The target was an intracellular domain sequence from a Paenibacillus protein of the MgtE magnesium transporter family: MIKLNQYEYKEEYTYYMLQALREGDKEVFRKDFLNLHPTDQTEFFLSLDDNRRLRIYSFLHPTEFSEIFSELNPDMQKKIIVELDRKYAIDMLNELPSDDAADFFGLLTHKEADFFLTRMEKDAFL

The starting binder was a nanobody: QVQLVESGGGLVQAEGSLRLSCLVSGDDLVIILMGWYRQAPGKQREFVARIILDRSISYADSVRGRFTISKDNSKKTLYLQMGSLQPEDTAVYYCRLKADGWYWGQGTQVTVSS

In silico complex, binder last:
Amino acid sequence: MIKLNQYEYKEEYTYYMLQALREGDKEVFRKDFLNLHPTDQTEFFLSLDDNRRLRIYSFLHPTEFSEIFSELNPDMQKKIIVELDRKYAIDMLNELPSDDAADFFGLLTHKEADFFLTRMEKDAFL
Amino acid sequence: QVQLVESGGGLVQAEGSLRLSCLVSGDDLVIILMGWYRQAPGKQREFVARIILDRSISYADSVRGRFTISKDNSKKTLYLQMGSLQPEDTAVYYCRLKADGWYWGQGTQVTVSS
């Protein structure tokens, strides 16, 4: 695990992650990104424009993104949840710790919370 | 280990009332959703009522106005007050929970006679 503010080659490390993201090199990006401390993962994510965020969603598993999502402030969580593919969002929300999930659902309207929770529920729609 | 235990089922005449209870056992649970489902013989299990985060309550159309869902957090118990019962309400009623995972109770039989 690498902390960027203590890493001698911080600018080079960030540059190669951005380059891998730009070039669509998923495995190079995942190796370098997933080796970061969670705080640095979140800071890198927050520095990205819309197009690069969309690409990150295709490179990360729902479990991996759930850890970033948990660190986002409420306004950003509401913005990001609508950017995600519906299936990916459902899978990611199912990976959240229950206290983080409760906090997120507390931000939503009744209709929005019902939408997500009923789709997360595996047996309830039969 | 999370466990849900329903009680309060039984035989009741049409237009009668019952109150179902669901006791939740488990340590340090953050509860997101609790609810009631039911399954009549030969039919699929269907939604009855749910509470999300102690404030958002939903009912199936078939029970709206007749059933009331509630909970007592100090007793870790979910309730379903069923009024104006009809023979078509006859089913096994199941407690449902979303916390660290999704859980079902074992069910309690409700039988409504004419």

The site was a mostly helical stretch of the target from Asn94 to Leu126, mixing nonpolar residues such as Ala102, Phe105 and Leu117 with the polar His110, Asp114 and Glu121. The binder's CDR1 lay against target Ser98 and Ala102, CDR2 against Phe105, His110 and Asp114, and CDR3 against Met120 and Glu121. Numbering is sequential along each chain and follows no antibody scheme.

All structures were predicted, and every verdict on binding was computed from their interfaces rather than measured. Each mutant was made by changing the best design so far and was compared with it.

## Mutant 1: position 100

Asparagine in place of Asp100 left predicted affinity about the same. Both side chains only grazed target Ser98, suggesting that the negative charge at this CDR3 position mattered little. The starting design was retained.

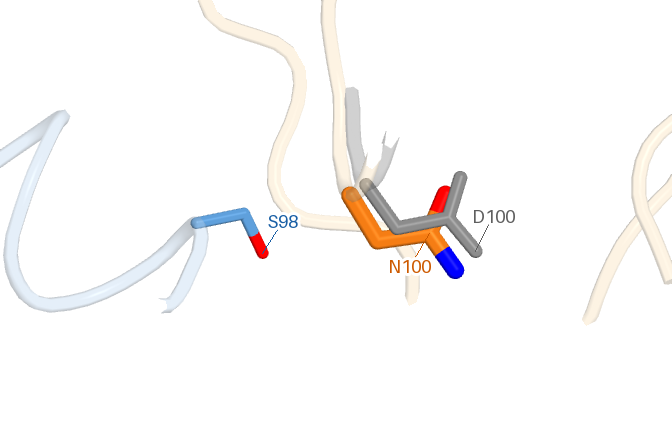
Asparagine (orange) in place of binder Asp100 (gray), with target Ser98 (blue). Dashes in these pictures mark polar contacts in a single prediction; the text goes by what most predictions agree on, which may be fewer bonds.

## Mutant 2: position 56

Histidine in place of Ser56 scored above the starting design and was carried forward. Like the serine, this CDR2 histidine rested against target His110, though its ring may have offered a broader surface. Elsewhere, binder Leu33 met target Leu117, binder Ile52 reached target Ala113, and binder Arg55 gained a hydrogen bond to the backbone of target Gly106.

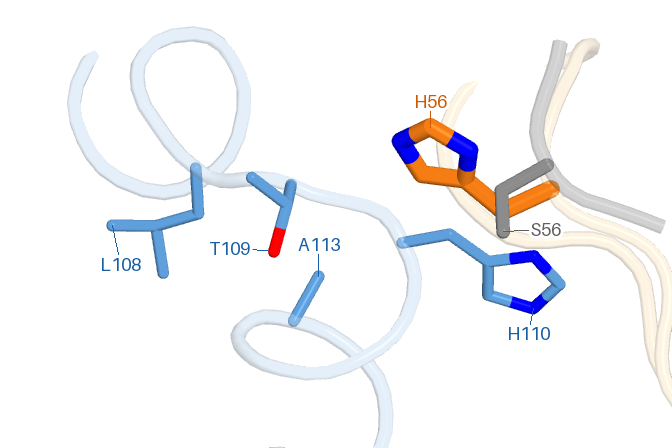
Histidine in place of Ser56, with target Leu108, Thr109, His110 and Ala113.

## Mutant 3: position 56

With aspartate in place of His56, predicted affinity was lower. Contact with target His110 persisted, while the hydrogen bond from binder Arg55 moved along the target backbone from Gly106 to Leu108. A small carboxylate was apparently a poorer partner for His110 than another ring, and His56 stayed.

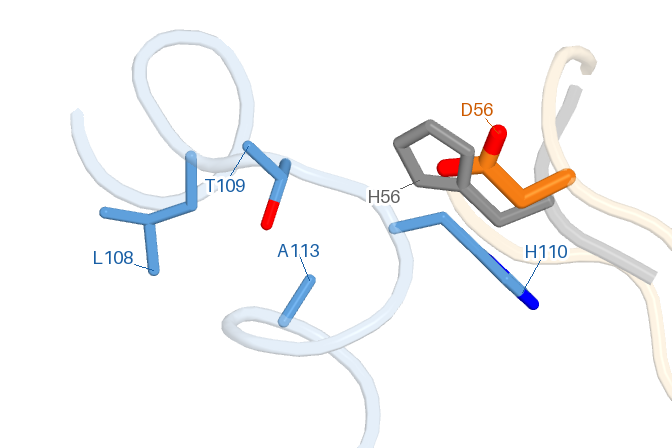
Aspartate in place of His56, with target Leu108, Thr109, His110 and Ala113.

## Mutant 4: positions 52 and 96

Lysine in place of Ile52, with methionine in place of Arg96, scored far below the best design so far and gave no reliable model of the complex. In CDR2, Ile52 had lain against target Ala113, Asp114 and Leu117; in CDR3, Arg96 had formed a salt bridge with target Glu121. Placing a charge on a partly nonpolar patch may have been costly, but the two changes were not separated.

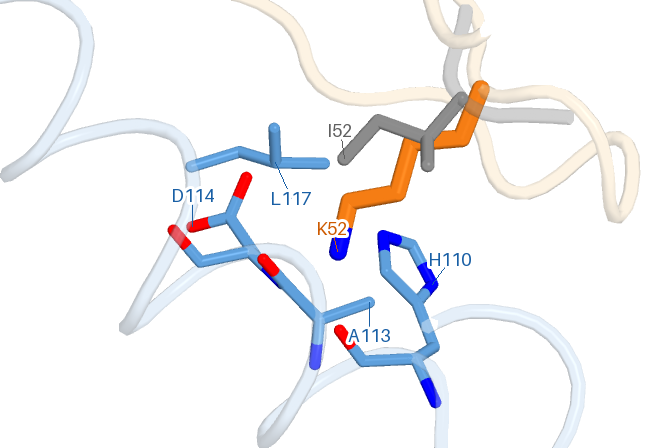
Lysine in place of Ile52, laid onto the earlier pose, with target Ala113, Asp114 and Leu117.

## Mutant 5: position 30

Proline in place of Val30 was expected to hurt binding. Both residues sat against target Ser98 and Asp99, so the contacts did not explain the decline. Proline's restricted backbone may have suited CDR1 less well.

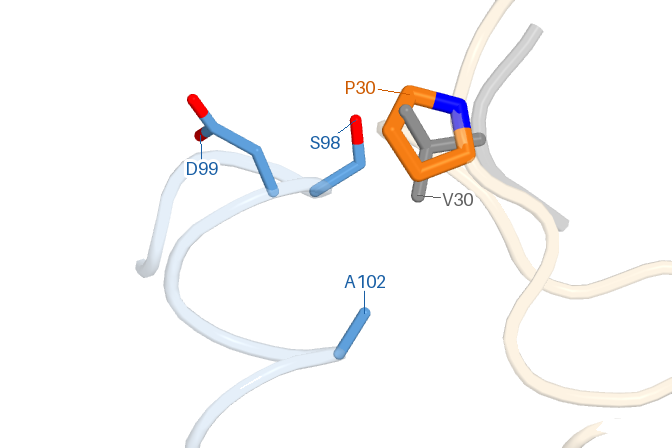
Proline in place of Val30, with target Ser98, Asp99 and Ala102.

## Mutant 6: positions 56 and 100

Serine in place of both His56 and Asp100 lowered predicted affinity. Ser56 kept contact with target His110 and added a hydrogen bond to it, while Ser100 remained at the fringe of target Ser98. Binder Arg55 again switched from target Gly106 to Leu108, and binder Trp104 lost target Phe125. Since serine had already scored below histidine at position 56, that reversal was a plausible cause despite the added bond.

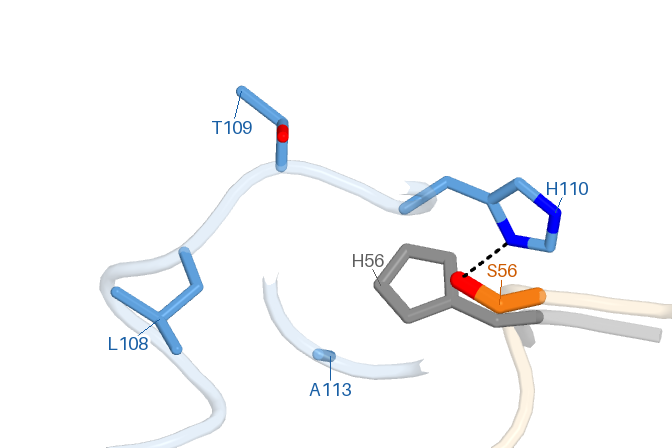
Serine in place of His56, with target Leu108, Thr109, His110 and Ala113.

## Mutant 7: position 52

Threonine in place of Ile52 scored below the best design so far. Where isoleucine had covered target Ala113, Asp114 and Leu117, the smaller, more polar threonine only brushed Leu117. Its neighbour Leu53 also lost target Ala102 and Phe105. New hydrogen bonds elsewhere, including one from binder Asp54 to target His110, apparently could not make up for the lost nonpolar packing.

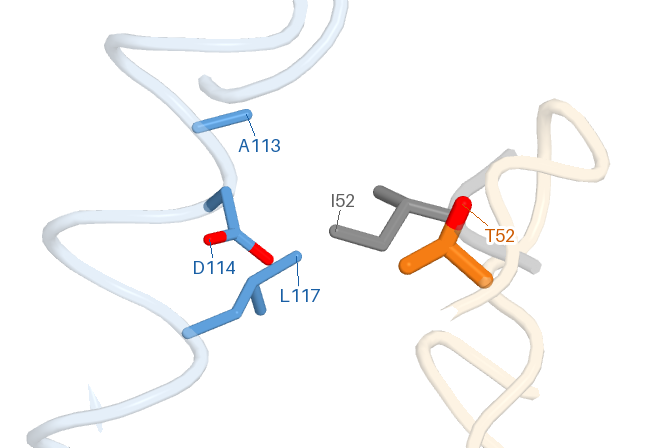
Threonine in place of Ile52, with target Ala113, Asp114 and Leu117.

## Mutant 8: positions 30 and 56

Isoleucine in place of Val30, together with serine in place of His56, was expected to hurt. Both positions kept their target partners: Ser98 and Asp99 for the first, His110 for the second. Binder Ser58, however, lost its hydrogen bond to His110, and binder Arg55 traded target Gly106 for Leu108. Removing the histidine could have accounted for the result, leaving the effect of Ile30 unknown.

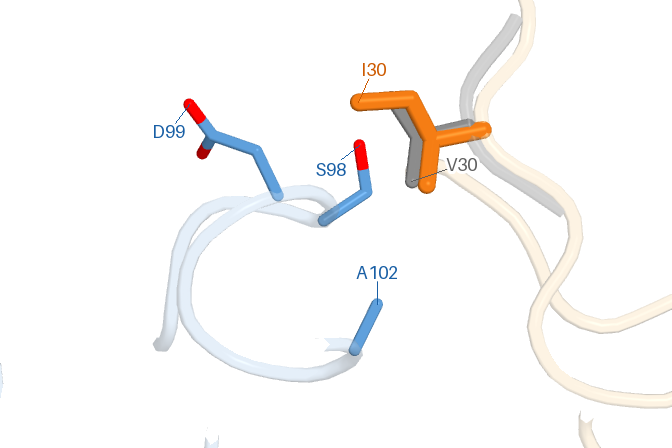
Isoleucine in place of Val30, with target Ser98, Asp99 and Ala102.

## Mutant 9: positions 30 and 100

With proline in place of Val30 and leucine in place of Asp100, predicted affinity was much lower, and the binder could not be placed with confidence. Val30 had contacted target Ser98 and Asp99, whereas Asp100 had scarcely reached Ser98. Proline alone had cost less, so the leucine probably added to the damage, at least in this combination.

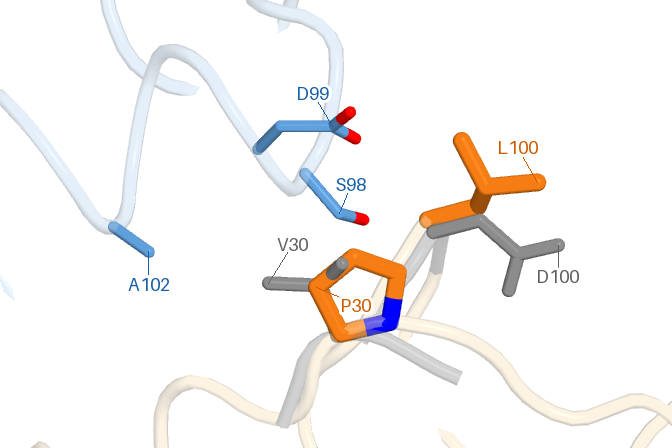
Proline in place of Val30 and leucine in place of Asp100, with target Ser98, Asp99 and Ala102.

## Mutant 10: positions 32 and 57

Leucine in place of Ile32, with valine in place of Ile57, scored far below the best design so far. No dependable pose emerged. In CDR1, Ile32 had fitted against target Ala101, Ala102 and Leu117, while Ile57 in CDR2 had only skimmed target His110. Its closer involvement made position 32 the likelier source of trouble, although neither conservative change was tested alone.

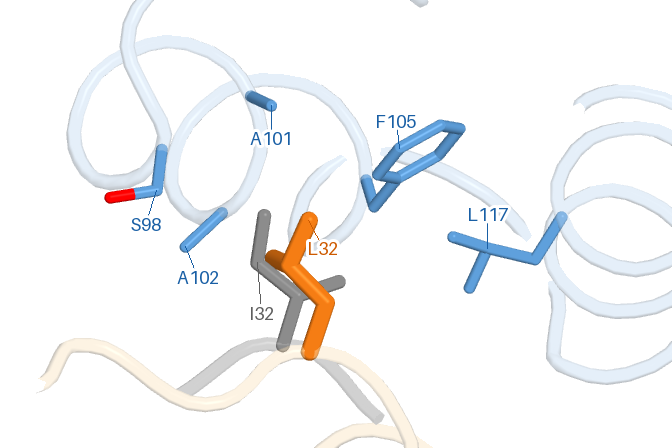
Leucine in place of Ile32, with target Ala101, Ala102, Phe105 and Leu117.

## Mutant 11: positions 53 and 56

Isoleucine in place of Leu53 and asparagine in place of His56 together lowered predicted affinity. Ile53 still met target Ala102 and Phe105, and Asn56 still met target His110. Binder Ile52 lost target Asp114, while binder Arg55 gained a hydrogen bond to the backbone of target Leu108. The result fitted a preference for histidine at position 56, though the altered branching at 53 may also have mattered.

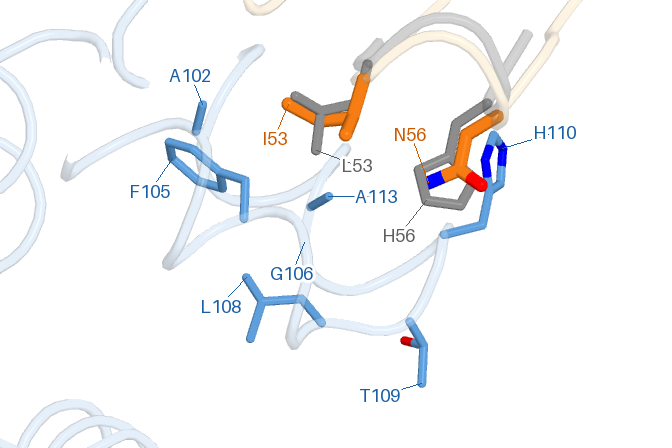
Isoleucine in place of Leu53 and asparagine in place of His56, with target Ala102, Phe105 and His110.

## Mutant 12: positions 33 and 100

Threonine in place of Leu33, with histidine in place of Asp100, was expected to help, and both changes joined His56 in the best design so far. Thr33 in CDR1 kept the contact with target Leu117, and His100 stayed marginal to target Ser98. Binder Ile32 shifted from target Leu117 to Phe105, and binder Arg50 gained a hydrogen bond to target Thr118. A smaller residue at 33 may have let its neighbours settle, but the gain could be assigned only to the pair.

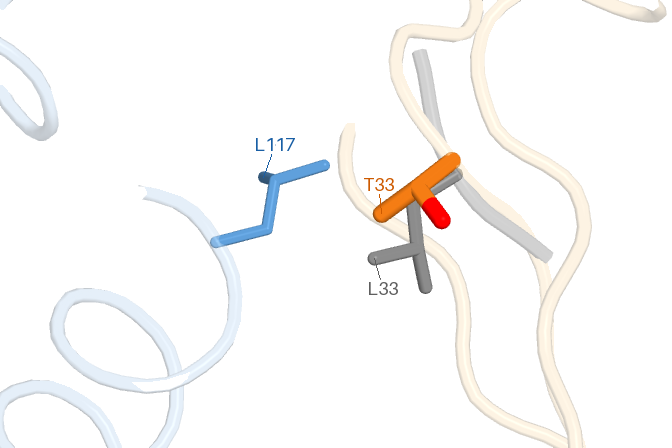
Threonine in place of Leu33, with target Leu117.

## Mutant 13: position 58

Lysine in place of Ser58 sharply lowered predicted affinity and left the binding pose uncertain. This CDR2 serine had formed hydrogen bonds with target His110 and Asp114. Although lysine can pair with aspartate, it was probably too long for a space where a short hydroxyl group reached both partners.

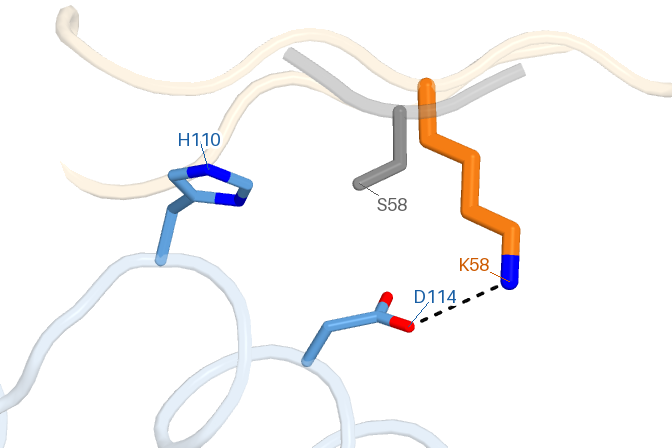
Lysine in place of Ser58, with target His110 and Asp114.

## Mutant 14: position 102

Leucine in place of Trp102 was expected to hurt greatly, and no convincing complex was predicted. The CDR3 tryptophan had spread across target Leu117, Met120, Glu121 and Ala124 while hydrogen bonding to target Asn94. Leucine offered neither the broad ring nor its hydrogen bond donor, which likely explained the loss.

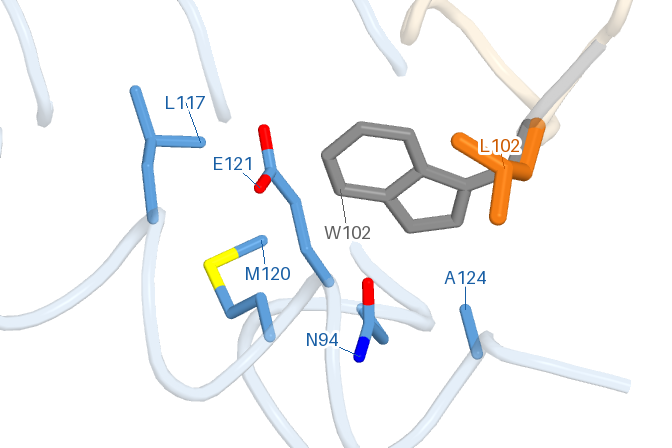
Leucine in place of Trp102, laid onto the earlier pose, with target Asn94, Leu117, Met120, Glu121 and Ala124.

## Mutant 15: position 96

With isoleucine in place of Arg96, predicted affinity was higher, and the change was carried forward. By this stage the arginine no longer formed its early salt bridge with target Glu121, bonding instead to the backbone of target Ala124. Isoleucine nestled against target Glu121 and Phe125, suggesting that a compact nonpolar group better suited the nearby aromatic ring. Binder Arg45 also gained a hydrogen bond to the Phe125 backbone, and binder Arg50 reached target Leu117 as binder Trp102 left it. In CDR1, Ile32 gained target Ser98 and Val30 lost target Asp99.

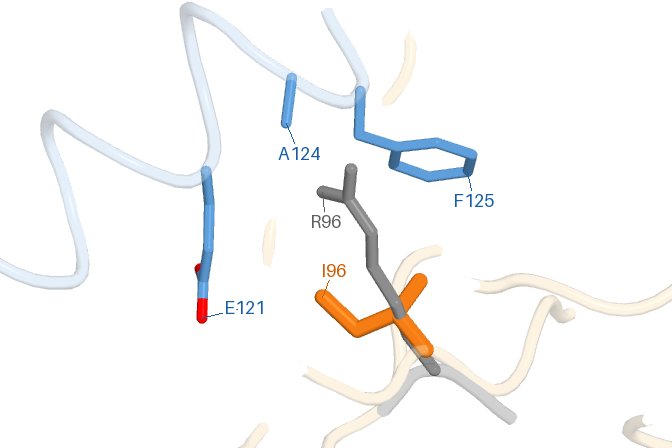
Isoleucine in place of Arg96, with target Glu121, Ala124 and Phe125.

## Mutant 16: position 30

Glutamate in place of Val30 scored below the best design so far. Valine had rested on target Ser98, whereas glutamate lay against target Asp99 and Ala102, and binder Ile32 lost Ser98 as well. Repulsion between the two acidic side chains may have contributed.

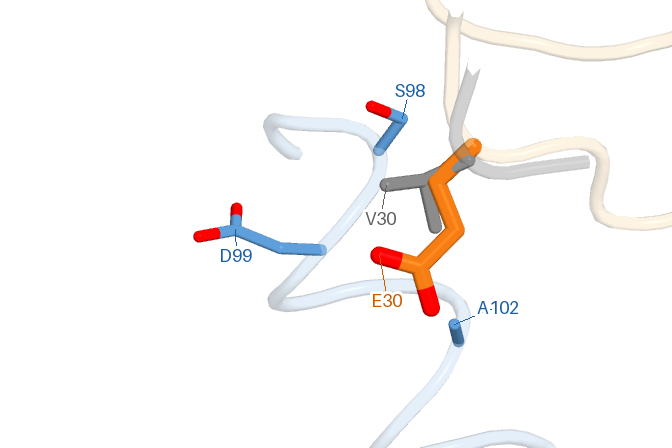
Glutamate in place of Val30, with target Ser98, Asp99 and Ala102.

## Mutant 17: positions 52 and 58

Glycine in place of Ile52 and asparagine in place of Ser58 gave a much lower predicted affinity, with no trustworthy pose. Glycine removed the side chain that had covered target Ala113 and Leu117, and asparagine replaced the hydroxyl that had linked target His110 and Asp114. Both positions had been sensitive to single changes, so either could have been responsible.

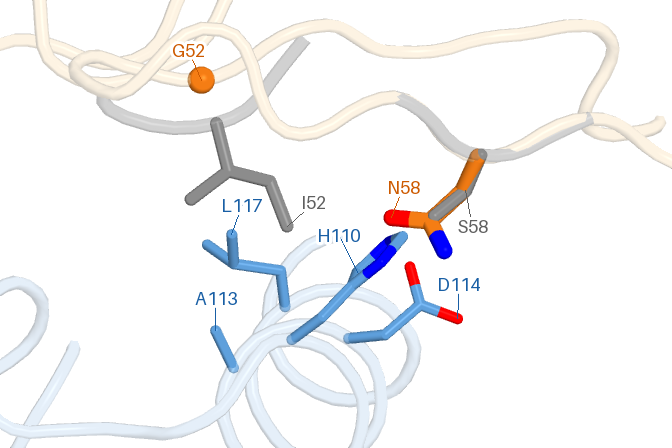
Glycine in place of Ile52 and asparagine in place of Ser58, laid onto the earlier pose, with target His110, Ala113, Asp114 and Leu117.

## Mutant 18: position 50

Tryptophan in place of Arg50 scored far below the best design so far, and the mutant could not be reliably positioned. The CDR2 arginine had formed salt bridges with target Asp114 and Glu121, a hydrogen bond with Thr118 and a contact with Leu117. A rigid, neutral ring could not replace that charge pairing and may also have crowded the interface.

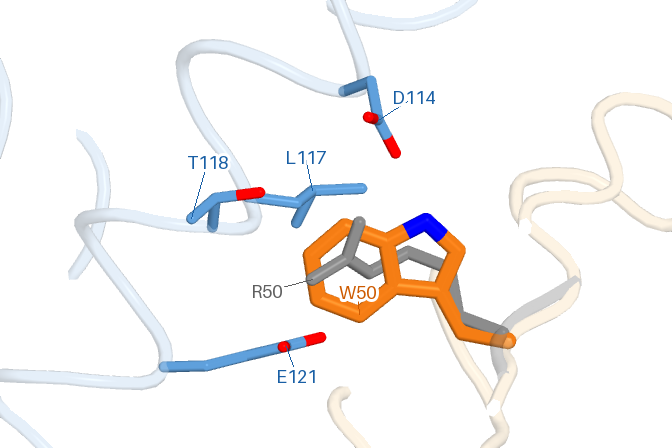
Tryptophan in place of Arg50, laid onto the earlier pose, with target Asp114, Leu117, Thr118 and Glu121.

## Mutant 19: positions 32 and 99

Methionine in place of Ile32, with serine in place of Ala99, was expected to hurt badly. Isoleucine had contacted target Ser98, Ala101, Ala102 and Phe105, of which methionine kept only Ala101 and Phe105. Binder position 99, in CDR3, hardly reached target Ser98 with either residue. The thinner packing pointed to position 32, without excluding an effect of serine on its own loop.

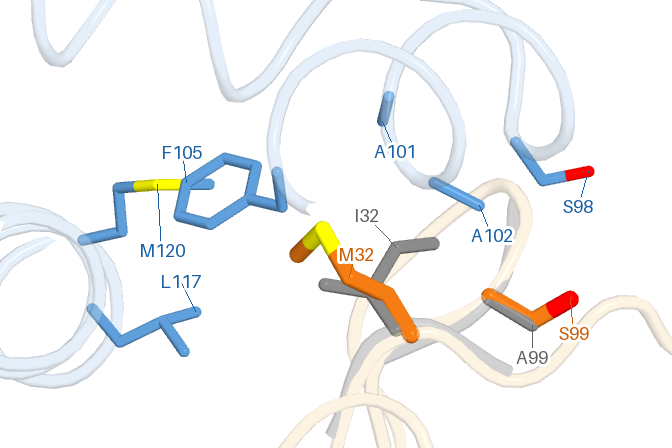
Methionine in place of Ile32 and serine in place of Ala99, with target Ser98, Ala101, Ala102 and Phe105.

## The final design

The best design overall was mutant 15, carrying threonine in place of Leu33, histidine in place of Ser56, isoleucine in place of Arg96 and histidine in place of Asp100. It scored far above the starting nanobody, and its interface was predicted with confidence.

Its sequence was: QVQLVESGGGLVQAEGSLRLSCLVSGDDLVIITMGWYRQAPGKQREFVARIILDRHISYADSVRGRFTISKDNSKKTLYLQMGSLQPEDTAVYYCILKAHGWYWGQGTQVTVSS

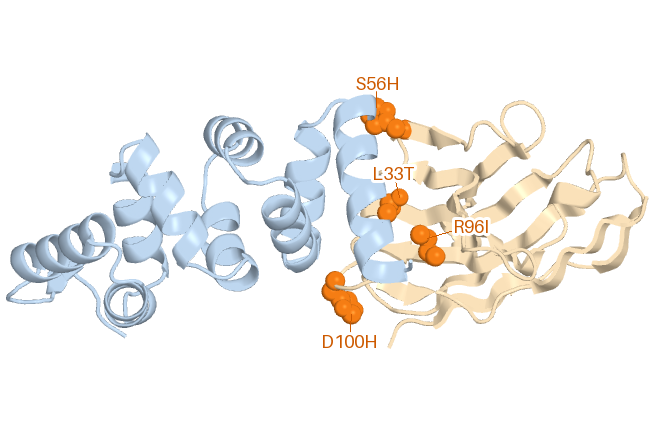
The final complex, with the target in pale blue, the binder in pale orange and the side chains that differ from the start as orange spheres.

## What the predictions favored

The predictions depended heavily on three binder residues: Arg50, a long positive side chain between target Asp114 and Glu121; Ser58, a small hydrogen bonding group beside target His110 and Asp114; and Trp102, a broad ring over target Met120 and Ala124. The single change tried at each sharply lowered predicted affinity.

Around these, they favored branched nonpolar side chains: Ile52 against target Ala113 and Leu117, Ile96 against target Phe125 and, on the evidence of paired changes only, Ile32 and Leu53 against target Ala102 and Phe105. Histidine was the best residue tried at position 56, facing target His110, while Thr33 and His100 were favored as a pair. The binder's framework residues Tyr37, Arg45, Tyr94 and Trp104 surrounded target Phe125 in the model but were never varied.

The predictions argued against shrinking Ile52 to a polar residue, putting proline or glutamate at position 30, and giving up the ring at position 56. They also cautioned against treating nonpolar residues as interchangeable, since this site appeared to need the matching shape as well as the matching chemistry.